# Shaping a nanobody against a BON domain protein

The target is a BON domain-containing protein from an Anaerolineales bacterium.

Target sequence: MTANDEVMTMEQVEILIRGHIDGHWSEWLGGLQITYVEQDKTRLTGAIADQAMLHGILTKLRDLDAKIISVNLQEGVNHE

Starting nanobody, numbered sequentially along the chain: QVQLVESGGGLVQAGGSLRLSCAASGFIDRILEAWWYRQAPGKEREWVAAINFDDGDSWYADSVKGRFTISRDNAKNTVYLQMNSLKPEDTAVYYCNVLLTTRSGRPGNYWGQGTQVTVSA

Backbone model:
Amino acid sequence: MTANDEVMTMEQVEILIRGHIDGHWSEWLGGLQITYVEQDKTRLTGAIADQAMLHGILTKLRDLDAKIISVNLQEGVNHE
Amino acid sequence: QVQLVESGGGLVQAGGSLRLSCAASGFIDRILEAWWYRQAPGKEREWVAAINFDDGDSWYADSVKGRFTISRDNAKNTVYLQMNSLKPEDTAVYYCNVLLTTRSGRPGNYWGQGTQVTVSA
């Protein structure tokens, strides 16, 4: 049994929301970058460490009454 | 290991109704959220409707609000789109997209292959 062999896989996420979310929520939303796109949408982007982080972010967005219109996950790209 | 299959498309006269289904199968723990999109020839894919699988809350593009209803069946891992008062501009290939966790605990985002809806004047 080798807990030392666990490998965290970072996922890159893009969440698209209808409407605008104030940029000050970035830290509370797991540090995701908040970018306004088009005239009426908000894009959240960044790395998520695991399923629990993703679920927490989705829960927080629901608490803000965010209207999520897409979630795209890509297997981790190493840092820039 | 996870597959989505859309069904329920077809040819219908304007004013008619169709019900689309999107069934997810495979090594699935649970679906978290689901969406319907559509793409008409020569146009960009557009979002149509969304649903949260936990509480069933849903929201819609302005062009379909009041005419379309998204719903889900958690036990069957299935998303539905009830389409009423159909118009020729609703003609498109309709795609479902789901965010789910697999039984290994990993999150995944999956697309179906699409189902054609054609609304004749």
């Amino acid at each position: 049994m080798t807990a030392n062999d666990e490998v965290m896989t970072m996922e890159q996420v893009e969440i698209l929301i209808r409407g605008h979310i104030d940029g000050h929520w970035s830290e509370w939303l797991g540090g995701l970058q908040i970018t306004y796109v088009e005239q009426d949408k908000t894009r959240l982007t960044g790395a998520i460490a695991d399923q629990a982080m993703l679920h927490g972010i989705l829960t927080k967005l629901r608490d803000l009454d965010a209207k999520i219109i897409s979630v795209n996950l890509q297997e981790g790209v190493n840092h820039e | 290991q996870v597959q989505l299959v859309e069904s329920g498309g077809g040819l219908v006269q304007a004013g008619g109704s169709l019900r689309l289904s999107c069934a997810a199968s495979g090594f699935i723990d649970r679906i978290l959220e689901a969406w319907w999109y559509r793409q008409a020839p020569g146009k960009e894919r557009e979002w149509v409707a969304a649903i949260n699988f936990d509480d069933g809350d849903s929201w819609y593009a302005d062009s379909v609000k009041g005419r379309f209803t998204i719903s889900r069946d958690n036990a069957k891992n299935t998303v539905y789109l009830q389409m009423n008062s159909l118009k020729p501009e609703d003609t498109a290939v309709y795609y479902c997209n789901v965010l789910l966790t697999t039984r290994s605990g990993r999150p995944g985002n999956y697309w179906g292959q699409g189902t054609q809806v054609t609304v004749s004047a």

All structures and binding outcomes here are computed predictions, with no experiment behind them.

## Round 1

In the binder, Glu33 of CDR1 only grazes target Ile68, and Asn52 of CDR2 only grazes target Arg62. What happens if we change glutamate 33 to methionine and asparagine 52 to arginine?

Result: By the model, the variant is far more likely to bind than the start, and it becomes the current lead. Met33 packs against target Ile68 and Arg52 against target Arg62, although binder Asp55 loses its salt bridge to that arginine. Methionine plausibly suits a hydrophobic neighbor better than a charged glutamate does, but the two substitutions share the credit.

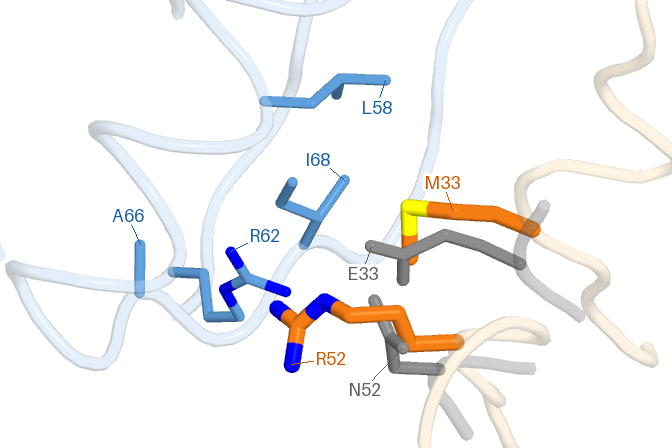
Glutamate 33 to methionine and asparagine 52 to arginine, with old side chains gray, new ones orange, and target Leu58, Arg62, Ala66 and Ile68 blue. Dashes in these pictures mark polar contacts in a single prediction; a bond that most other predictions lack is treated as absent in the text.

## Round 2

Binder Leu32 rests on target Leu58. In CDR3, Leu99 packs against target Leu54, Val71 and Leu73, while Arg106 brushes target Met8 and Thr9. How does the design take leucine 32 to phenylalanine, leucine 99 to tryptophan and arginine 106 to tyrosine?

Result: It ranks far worse than the current lead, and the model cannot place it reliably. Large rings may crowd the spaces the leucines fill, though no single substitution can be blamed.

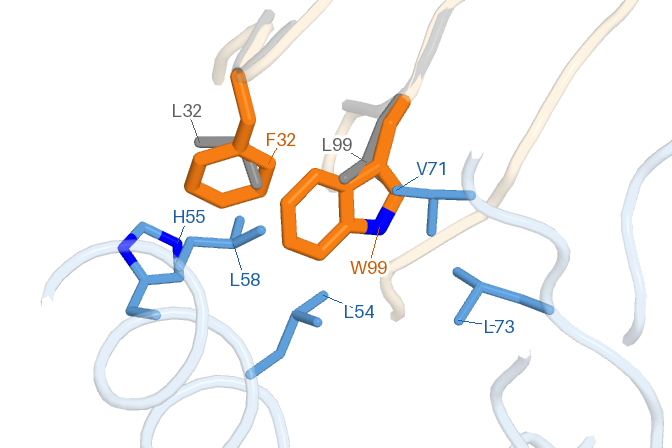
Leucine 32 to phenylalanine and leucine 99 to tryptophan, overlaid on the lead's pose near target Leu54, Leu58, Val71 and Leu73.

## Round 3

Binder Trp59 in CDR2 lies against target Lys67 and Ile68, hydrogen bonding to the latter's backbone. Binder Asn109 in CDR3 bonds to the backbone of target Val71 and touches Leu73, which Leu99 also contacts. What follows from tryptophan 59 to glutamine, leucine 99 to valine and asparagine 109 to phenylalanine?

Result: The change is computed to be strongly unfavorable, with no trustworthy pose. Two side chains shrink and the third gives up its polar group, so both packing and hydrogen bonding probably suffer.

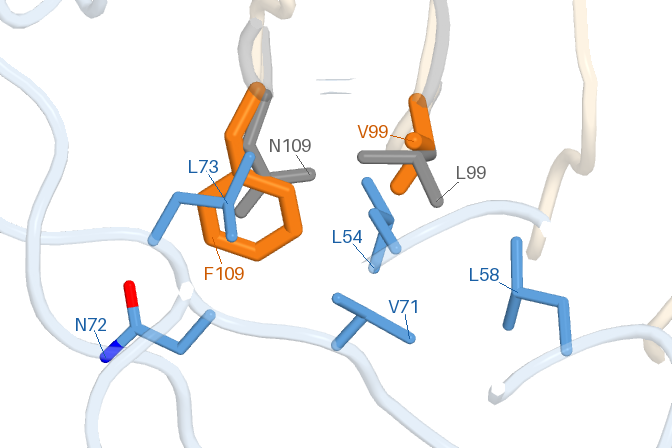
Leucine 99 to valine and asparagine 109 to phenylalanine, overlaid on the lead's pose near target Leu54, Val71 and Leu73.

## Round 4

In CDR3, Thr101 packs on target Gln51, and Asn109 holds the backbone of target Val71. What do you expect from threonine 101 to valine with asparagine 109 to glutamine?

Result: The pair ranks far worse, and its placement is uncertain. Glutamine's extra carbon might put the amide out of register with the target backbone, but a role for the valine cannot be excluded.

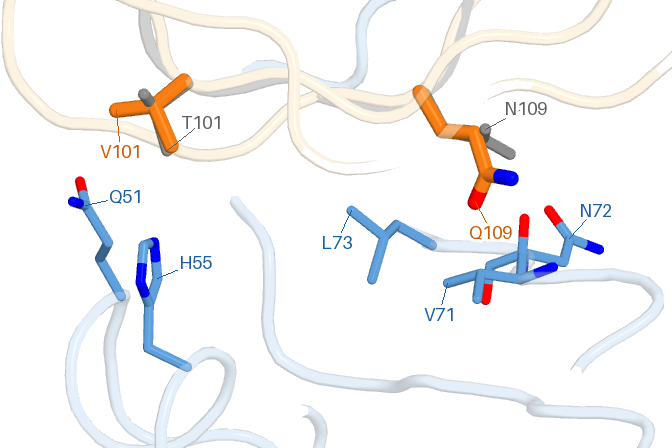
Threonine 101 to valine and asparagine 109 to glutamine, overlaid on the lead's pose near target Gln51, Val71 and Leu73.

## Round 5

Trp35 in the binder's CDR1 covers target Ile68, Ile69, Ser70 and Val71, and hydrogen bonds to the Ile68 backbone. Where does tryptophan 35 to phenylalanine take us?

Result: This variant is more likely to bind, by the model, and is the new lead. Phe35 gives up the hydrogen bond and the Val71 contact but packs on the other three, while binder Asn109 gains a bond to the backbone of target Leu73. The smaller ring may let the binder settle more comfortably along this strand.

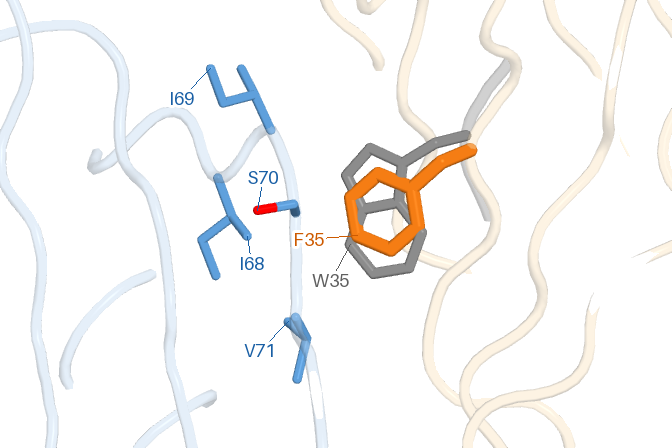
Tryptophan 35 to phenylalanine beside target Ile68, Ile69, Ser70 and Val71.

## Round 6

Binder Leu32, in CDR1, sits against Leu58 on a target helix. What does leucine 32 to tyrosine do on its own?

Result: The design ranks far worse, with no dependable pose. The position seems to suit a leucine-sized side chain, and a rigid ring probably fits poorly against the helix.

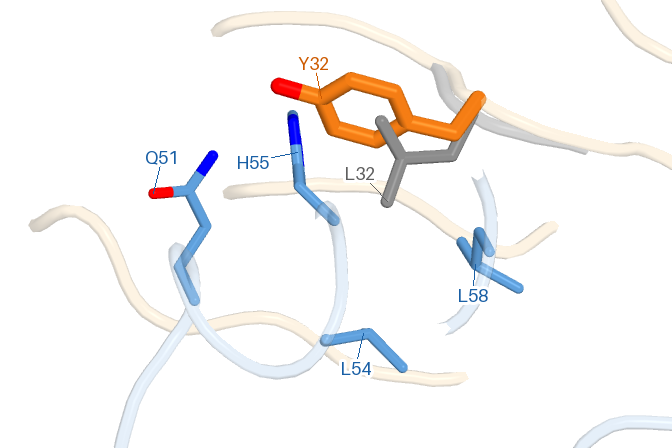
Leucine 32 to tyrosine, overlaid on the lead's pose near target Leu54, His55 and Leu58.

## Round 7

Binder Arg30 in CDR1 skims target His55. In CDR3, Thr101 packs on target Gln51 and Gly108 skims target Leu73. How do arginine 30 to serine, threonine 101 to isoleucine and glycine 108 to alanine fare?

Result: Together they are computed to be favorable, and all three pass into the current lead. Ser30 makes no lasting contact, while Ile101 and Ala108 keep their predecessors' partners. Binder Leu32 gains target Leu54 and binder Phe35 gains target Val71, though binder Pro107 leaves target Leu73. More nonpolar surface and a stiffer loop could both contribute.

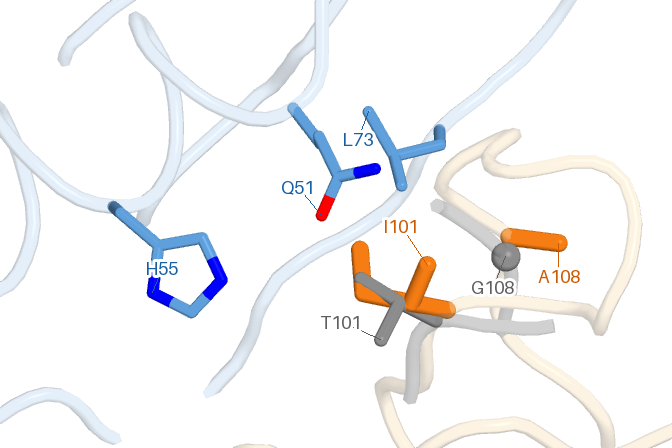
Threonine 101 to isoleucine and glycine 108 to alanine near target Gln51, His55 and Leu73.

## Round 8

Pro107 in CDR3 packs against target Gln51 and Leu54. What is the effect of proline 107 to threonine?

Result: The model finds it less likely to bind. Thr107 hydrogen bonds to target Gln51 and packs on Leu54 and Leu73. Elsewhere, however, binder Leu32 loses both target leucines, binder Phe35 loses target Val71, and binder Asp57 nears the like-charged target Asp65. Proline's rigidity may help seat the whole interface.

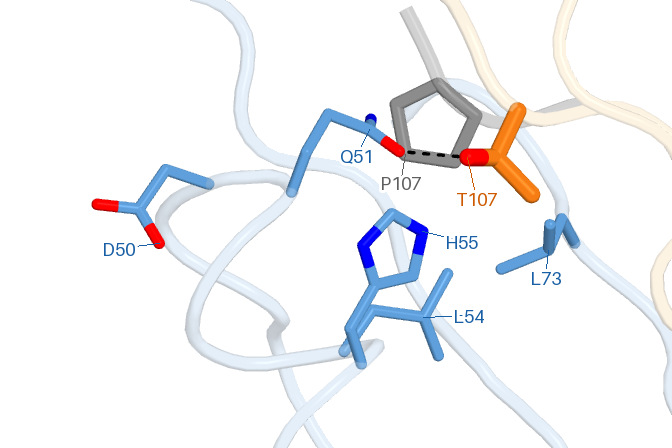
Proline 107 to threonine beside target Gln51, Leu54 and Leu73.

## Round 9

Binder Phe35 covers target Ile68 through Val71, and binder Pro107 meets target Gln51 and Leu54. What about phenylalanine 35 to tryptophan with proline 107 to leucine?

Result: The combination ranks worse. Both keep their packing partners, and Trp35 bonds to the target Ile68 backbone again. Yet binder Leu32 comes away from target Leu54 and Leu58, and binder Arg52 loses a hydrogen bond to the Leu58 backbone. This fits the separate findings of rounds 5 and 8.

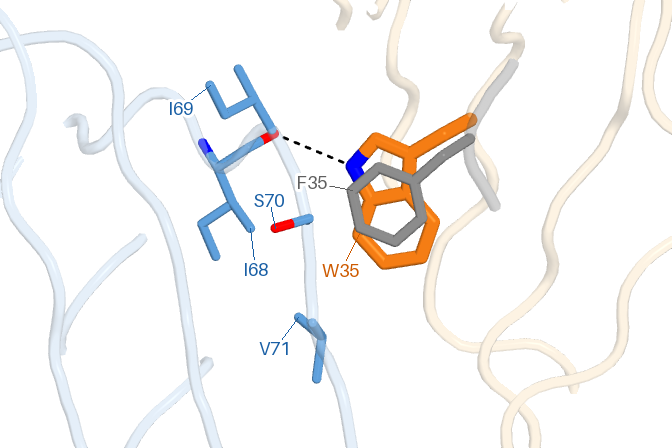
Phenylalanine 35 to tryptophan against target Ile68, Ile69, Ser70 and Val71.

## Round 10

Binder Asp54 in CDR2 forms a salt bridge with target Arg62, while binder Phe35 and Leu99 flank target Val71. What comes of phenylalanine 35 to glycine, aspartate 54 to asparagine and leucine 99 to glutamine?

Result: By the model, binding is far less likely, and no clear pose emerges. A ring, a charge and a hydrophobic side chain all go at once, and any of these losses could be responsible.

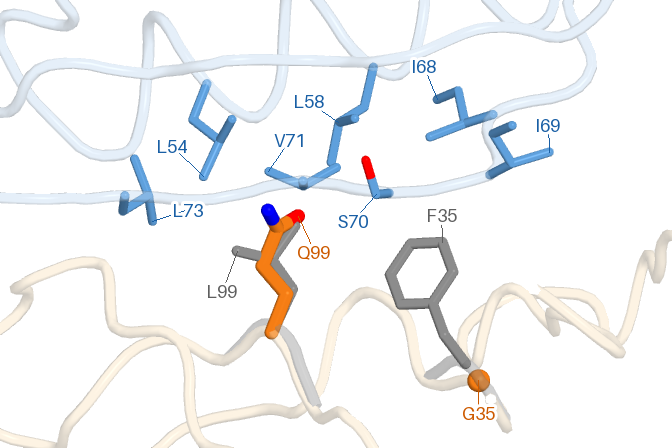
Phenylalanine 35 to glycine and leucine 99 to glutamine, overlaid on the lead's pose near target Leu54, Ile68, Val71 and Leu73.

## Round 11

In CDR3, Leu99 contacts target Leu54, Val71 and Leu73, and the backbone of Gly105 hydrogen bonds to target Gln51. How do leucine 99 to phenylalanine and glycine 105 to serine compare?

Result: They are computed to be unfavorable. Phe99 keeps all three partners, but Ser105 only grazes target Gln51. Binder Pro107 trades target Gln51 for Leu73, and binder Asn109 loses its bond to the Leu73 backbone. The bulkier ring may displace the loop, though the serine's part is not separated.

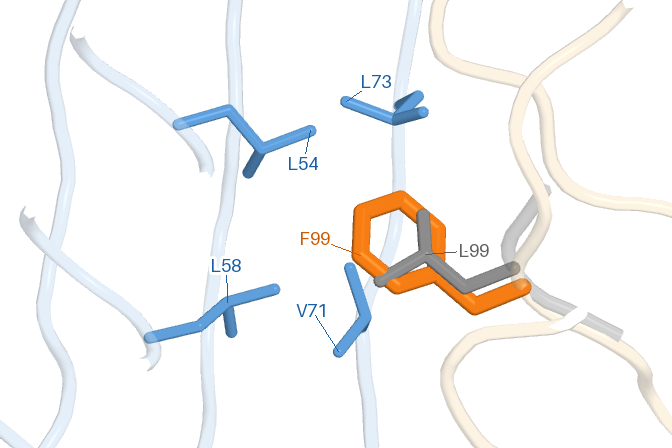
Leucine 99 to phenylalanine among target Leu54, Leu58, Val71 and Leu73.

## Round 12

Binder Gly105 bonds to target Gln51 through its backbone. What happens with glycine 105 to glutamate alone?

Result: The ranking is essentially unchanged, and the lead keeps its glycine. Glu105 makes only faint contact with target Gln51, so the hydrogen bond appears dispensable. That shifts suspicion in round 11 toward the phenylalanine.

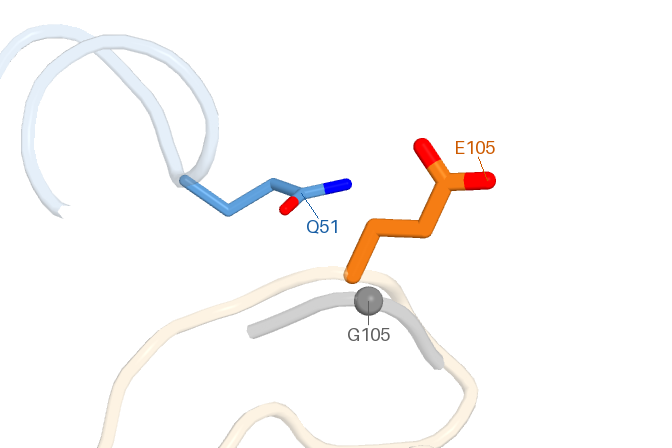
Glycine 105 to glutamate near target Gln51.

## Round 13

Binder Phe35 spans target Ile68 through Val71, and Arg106 in CDR3 now forms a salt bridge with target Glu11. What is your call on phenylalanine 35 to leucine with arginine 106 to methionine?

Result: The variant ranks far worse. Leu35 reaches only target Ile69 and Ser70, and Met106 just brushes target Thr9 and Glu11. Binder Pro107 leaves target Gln51, while binder Asn109 gains packing on target Leu73. Leucine may cover too little of the strand, but the paired change leaves the cause open.

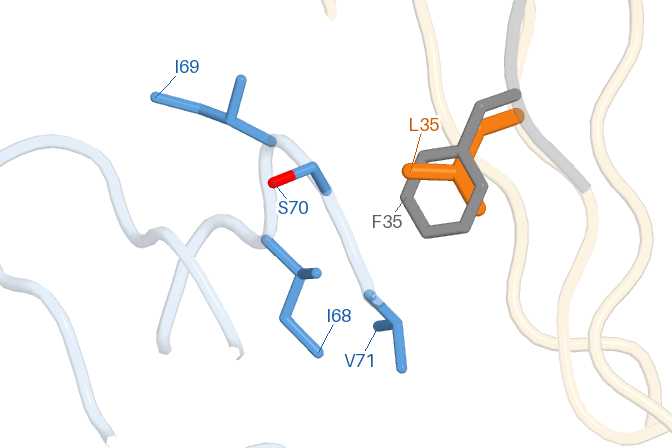
Phenylalanine 35 to leucine beside target Ile68, Ile69, Ser70 and Val71.

## Round 14

Binder Trp59 packs on target Lys67 and Ile68 and bonds to the Ile68 backbone, while binder Gly105 bonds to target Gln51. What results from tryptophan 59 to valine and glycine 105 to proline?

Result: The model rates this pair as strongly unfavorable. Val59 touches target Arg18 instead, and Pro105 skims target Asp50 and Gln51. Binder Leu32 loses target Leu54, and binder Phe35 loses target Ile68. The hydrogen bond to the target Ile69 backbone passes from framework Tyr37 to Trp47, and binder Asp57 pairs with target Lys67. Removing the large ring may unseat the binder, and proline may also strain CDR3.

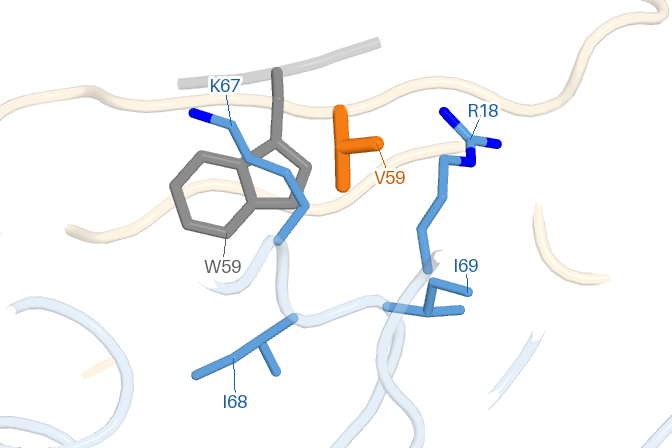
Tryptophan 59 to valine near target Arg18, Lys67, Ile68 and Ile69.

## Round 15

Binder Arg106 pairs its charge with target Glu11. What does arginine 106 to tyrosine do by itself?

Result: The variant ranks about level with the current lead, which keeps its arginine. Tyr106 has no persistent target contact, so the salt bridge seems to add little. This points, tentatively, to positions 32 and 99 in round 2 and position 35 in round 13.

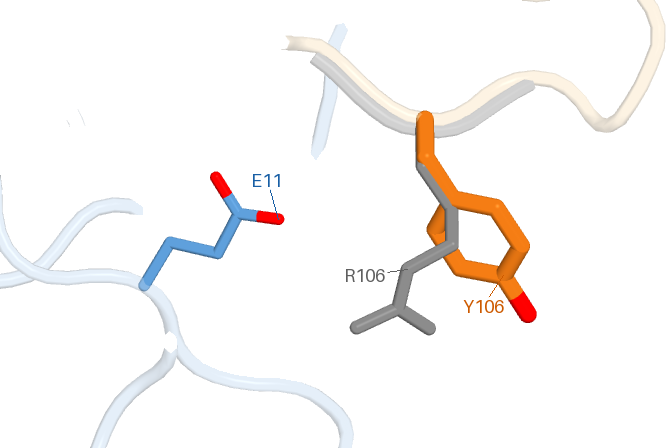
Arginine 106 to tyrosine near target Glu11.

## Round 16

Binder Leu32 and Leu99 both pack on target Leu54, and binder Asp54 pairs with target Arg62. How do leucine 32 to methionine, aspartate 54 to glutamine and leucine 99 to arginine turn out?

Result: The design is far less likely to bind, by the model, and its pose is unresolved. Putting a charge among hydrophobic residues is a plausible cause, though the other two substitutions may add to the loss.

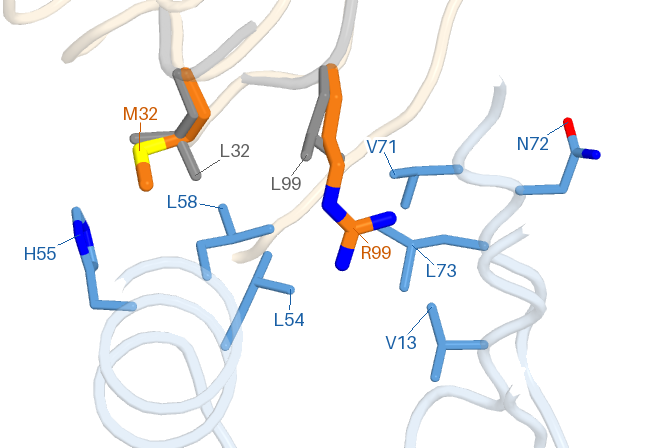
Leucine 32 to methionine and leucine 99 to arginine, overlaid on the lead's pose near target Leu54, Leu58, Val71 and Leu73.

## Round 17

Ile101 in CDR3 packs against target Gln51. What do you predict for isoleucine 101 to glutamine?

Result: It ranks worse. Gln101 packs on the same residue, so the contacts do not explain the drop. A branched, nonpolar side chain may support the loop better.

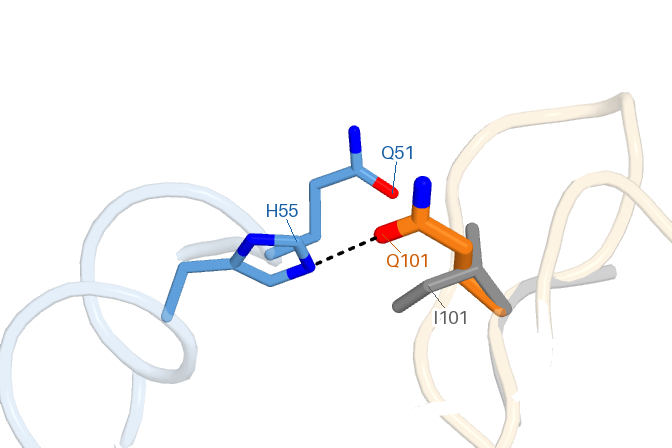
Isoleucine 101 to glutamine beside target Gln51 and His55.

## Round 18

Asp29 in CDR1 has no regular target partner, and binder Phe35 covers target Ile68 through Val71. Binder Arg52 bonds to the backbone of target Leu58 and packs on Arg62 despite their like charges. What follows from aspartate 29 to leucine, phenylalanine 35 to tryptophan and arginine 52 to phenylalanine?

Result: The set is computed to be unfavorable. Leu29 stays out of contact, Trp35 swaps packing on target Ile68 for a bond to its backbone, and Phe52 packs on target Leu58 and Arg62 without the hydrogen bond. Binder Met33 gains target Leu58, and binder Pro107 gains target Leu73. Tryptophan was already the lesser option at 35, so the effect of Phe52 remains unclear.

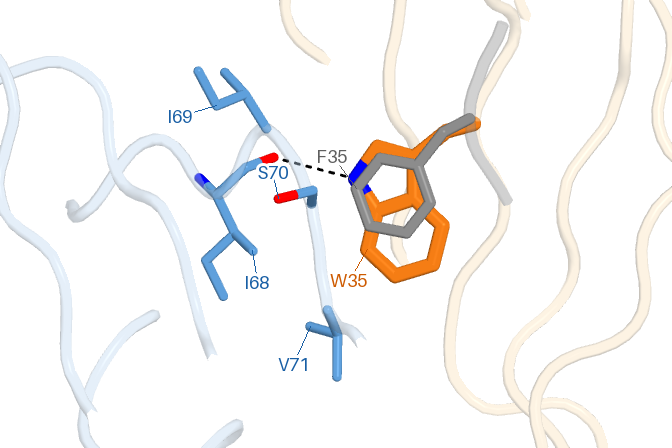
Phenylalanine 35 to tryptophan alongside target Ile68, Ile69, Ser70 and Val71.

## Round 19

Binder Leu99 nestles among target Leu54, Val71 and Leu73, and binder Gly105 bonds to target Gln51. How do leucine 99 to tyrosine and glycine 105 to proline fare?

Result: They rank far worse, and the model settles on no reliable arrangement. Tyrosine may be too large and polar for this hydrophobic patch, and proline may distort the loop.

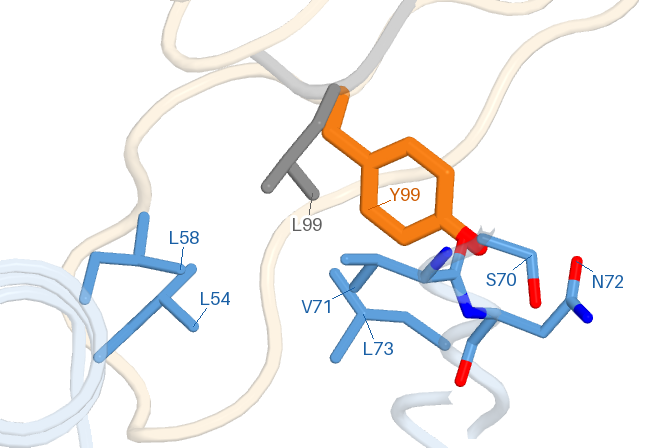
Leucine 99 to tyrosine, overlaid on the lead's pose near target Leu54, Leu58, Val71 and Leu73.

## What the target wants from a binder

The best design is the lead from round 7, which carries the substitutions of rounds 1, 5 and 7. It ranks far better than the start, and its predicted interface is confident.

Final sequence: QVQLVESGGGLVQAGGSLRLSCAASGFIDSILMAFWYRQAPGKEREWVAAIRFDDGDSWYADSVKGRFTISRDNAKNTVYLQMNSLKPEDTAVYYCNVLLITRSGRPANYWGQGTQVTVSA

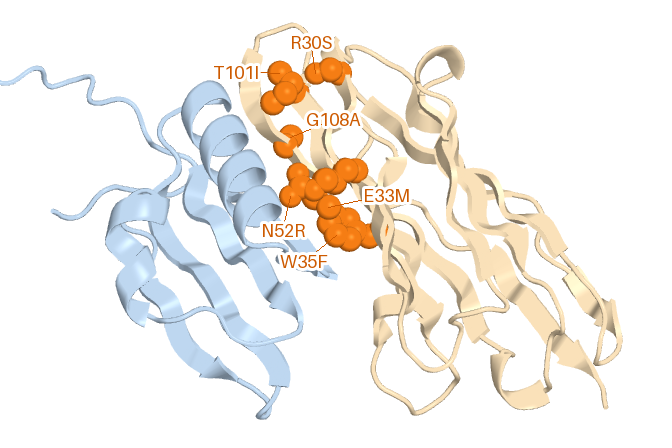
The final complex, with the target pale blue, the binder pale orange and the side chains that differ from the start as orange spheres.

The predictions favor closely fitted nonpolar side chains against the target's helix and neighboring strand. Binder Leu32 covers target Leu54 and Leu58, and binder Leu99 joins target Leu54, Val71 and Leu73. Every variant replacing either leucine ranks lower, although position 99 is never changed alone. Near target Gln51, the model prefers isoleucine to glutamine at binder position 101 and proline to threonine at 107.

Along target Lys67 to Val71, the predictions favor binder Met33, a compact aromatic Phe35 and a broad Trp59. Binder Tyr37, Trp59 and Asn109 hydrogen bond to the target backbone, and framework Trp47, Tyr60 and Asp62 meet target Arg18. Binder Arg52 and Asp54 engage target Arg62, though neither is tested alone.

Binder positions 105 and 106 look more forgiving, accepting glutamate and tyrosine respectively. The model's results argue against rings at 32, larger or polar residues at 99, and small side chains at 35 or 59. They also caution against trading well-seated packing for an extra hydrogen bond.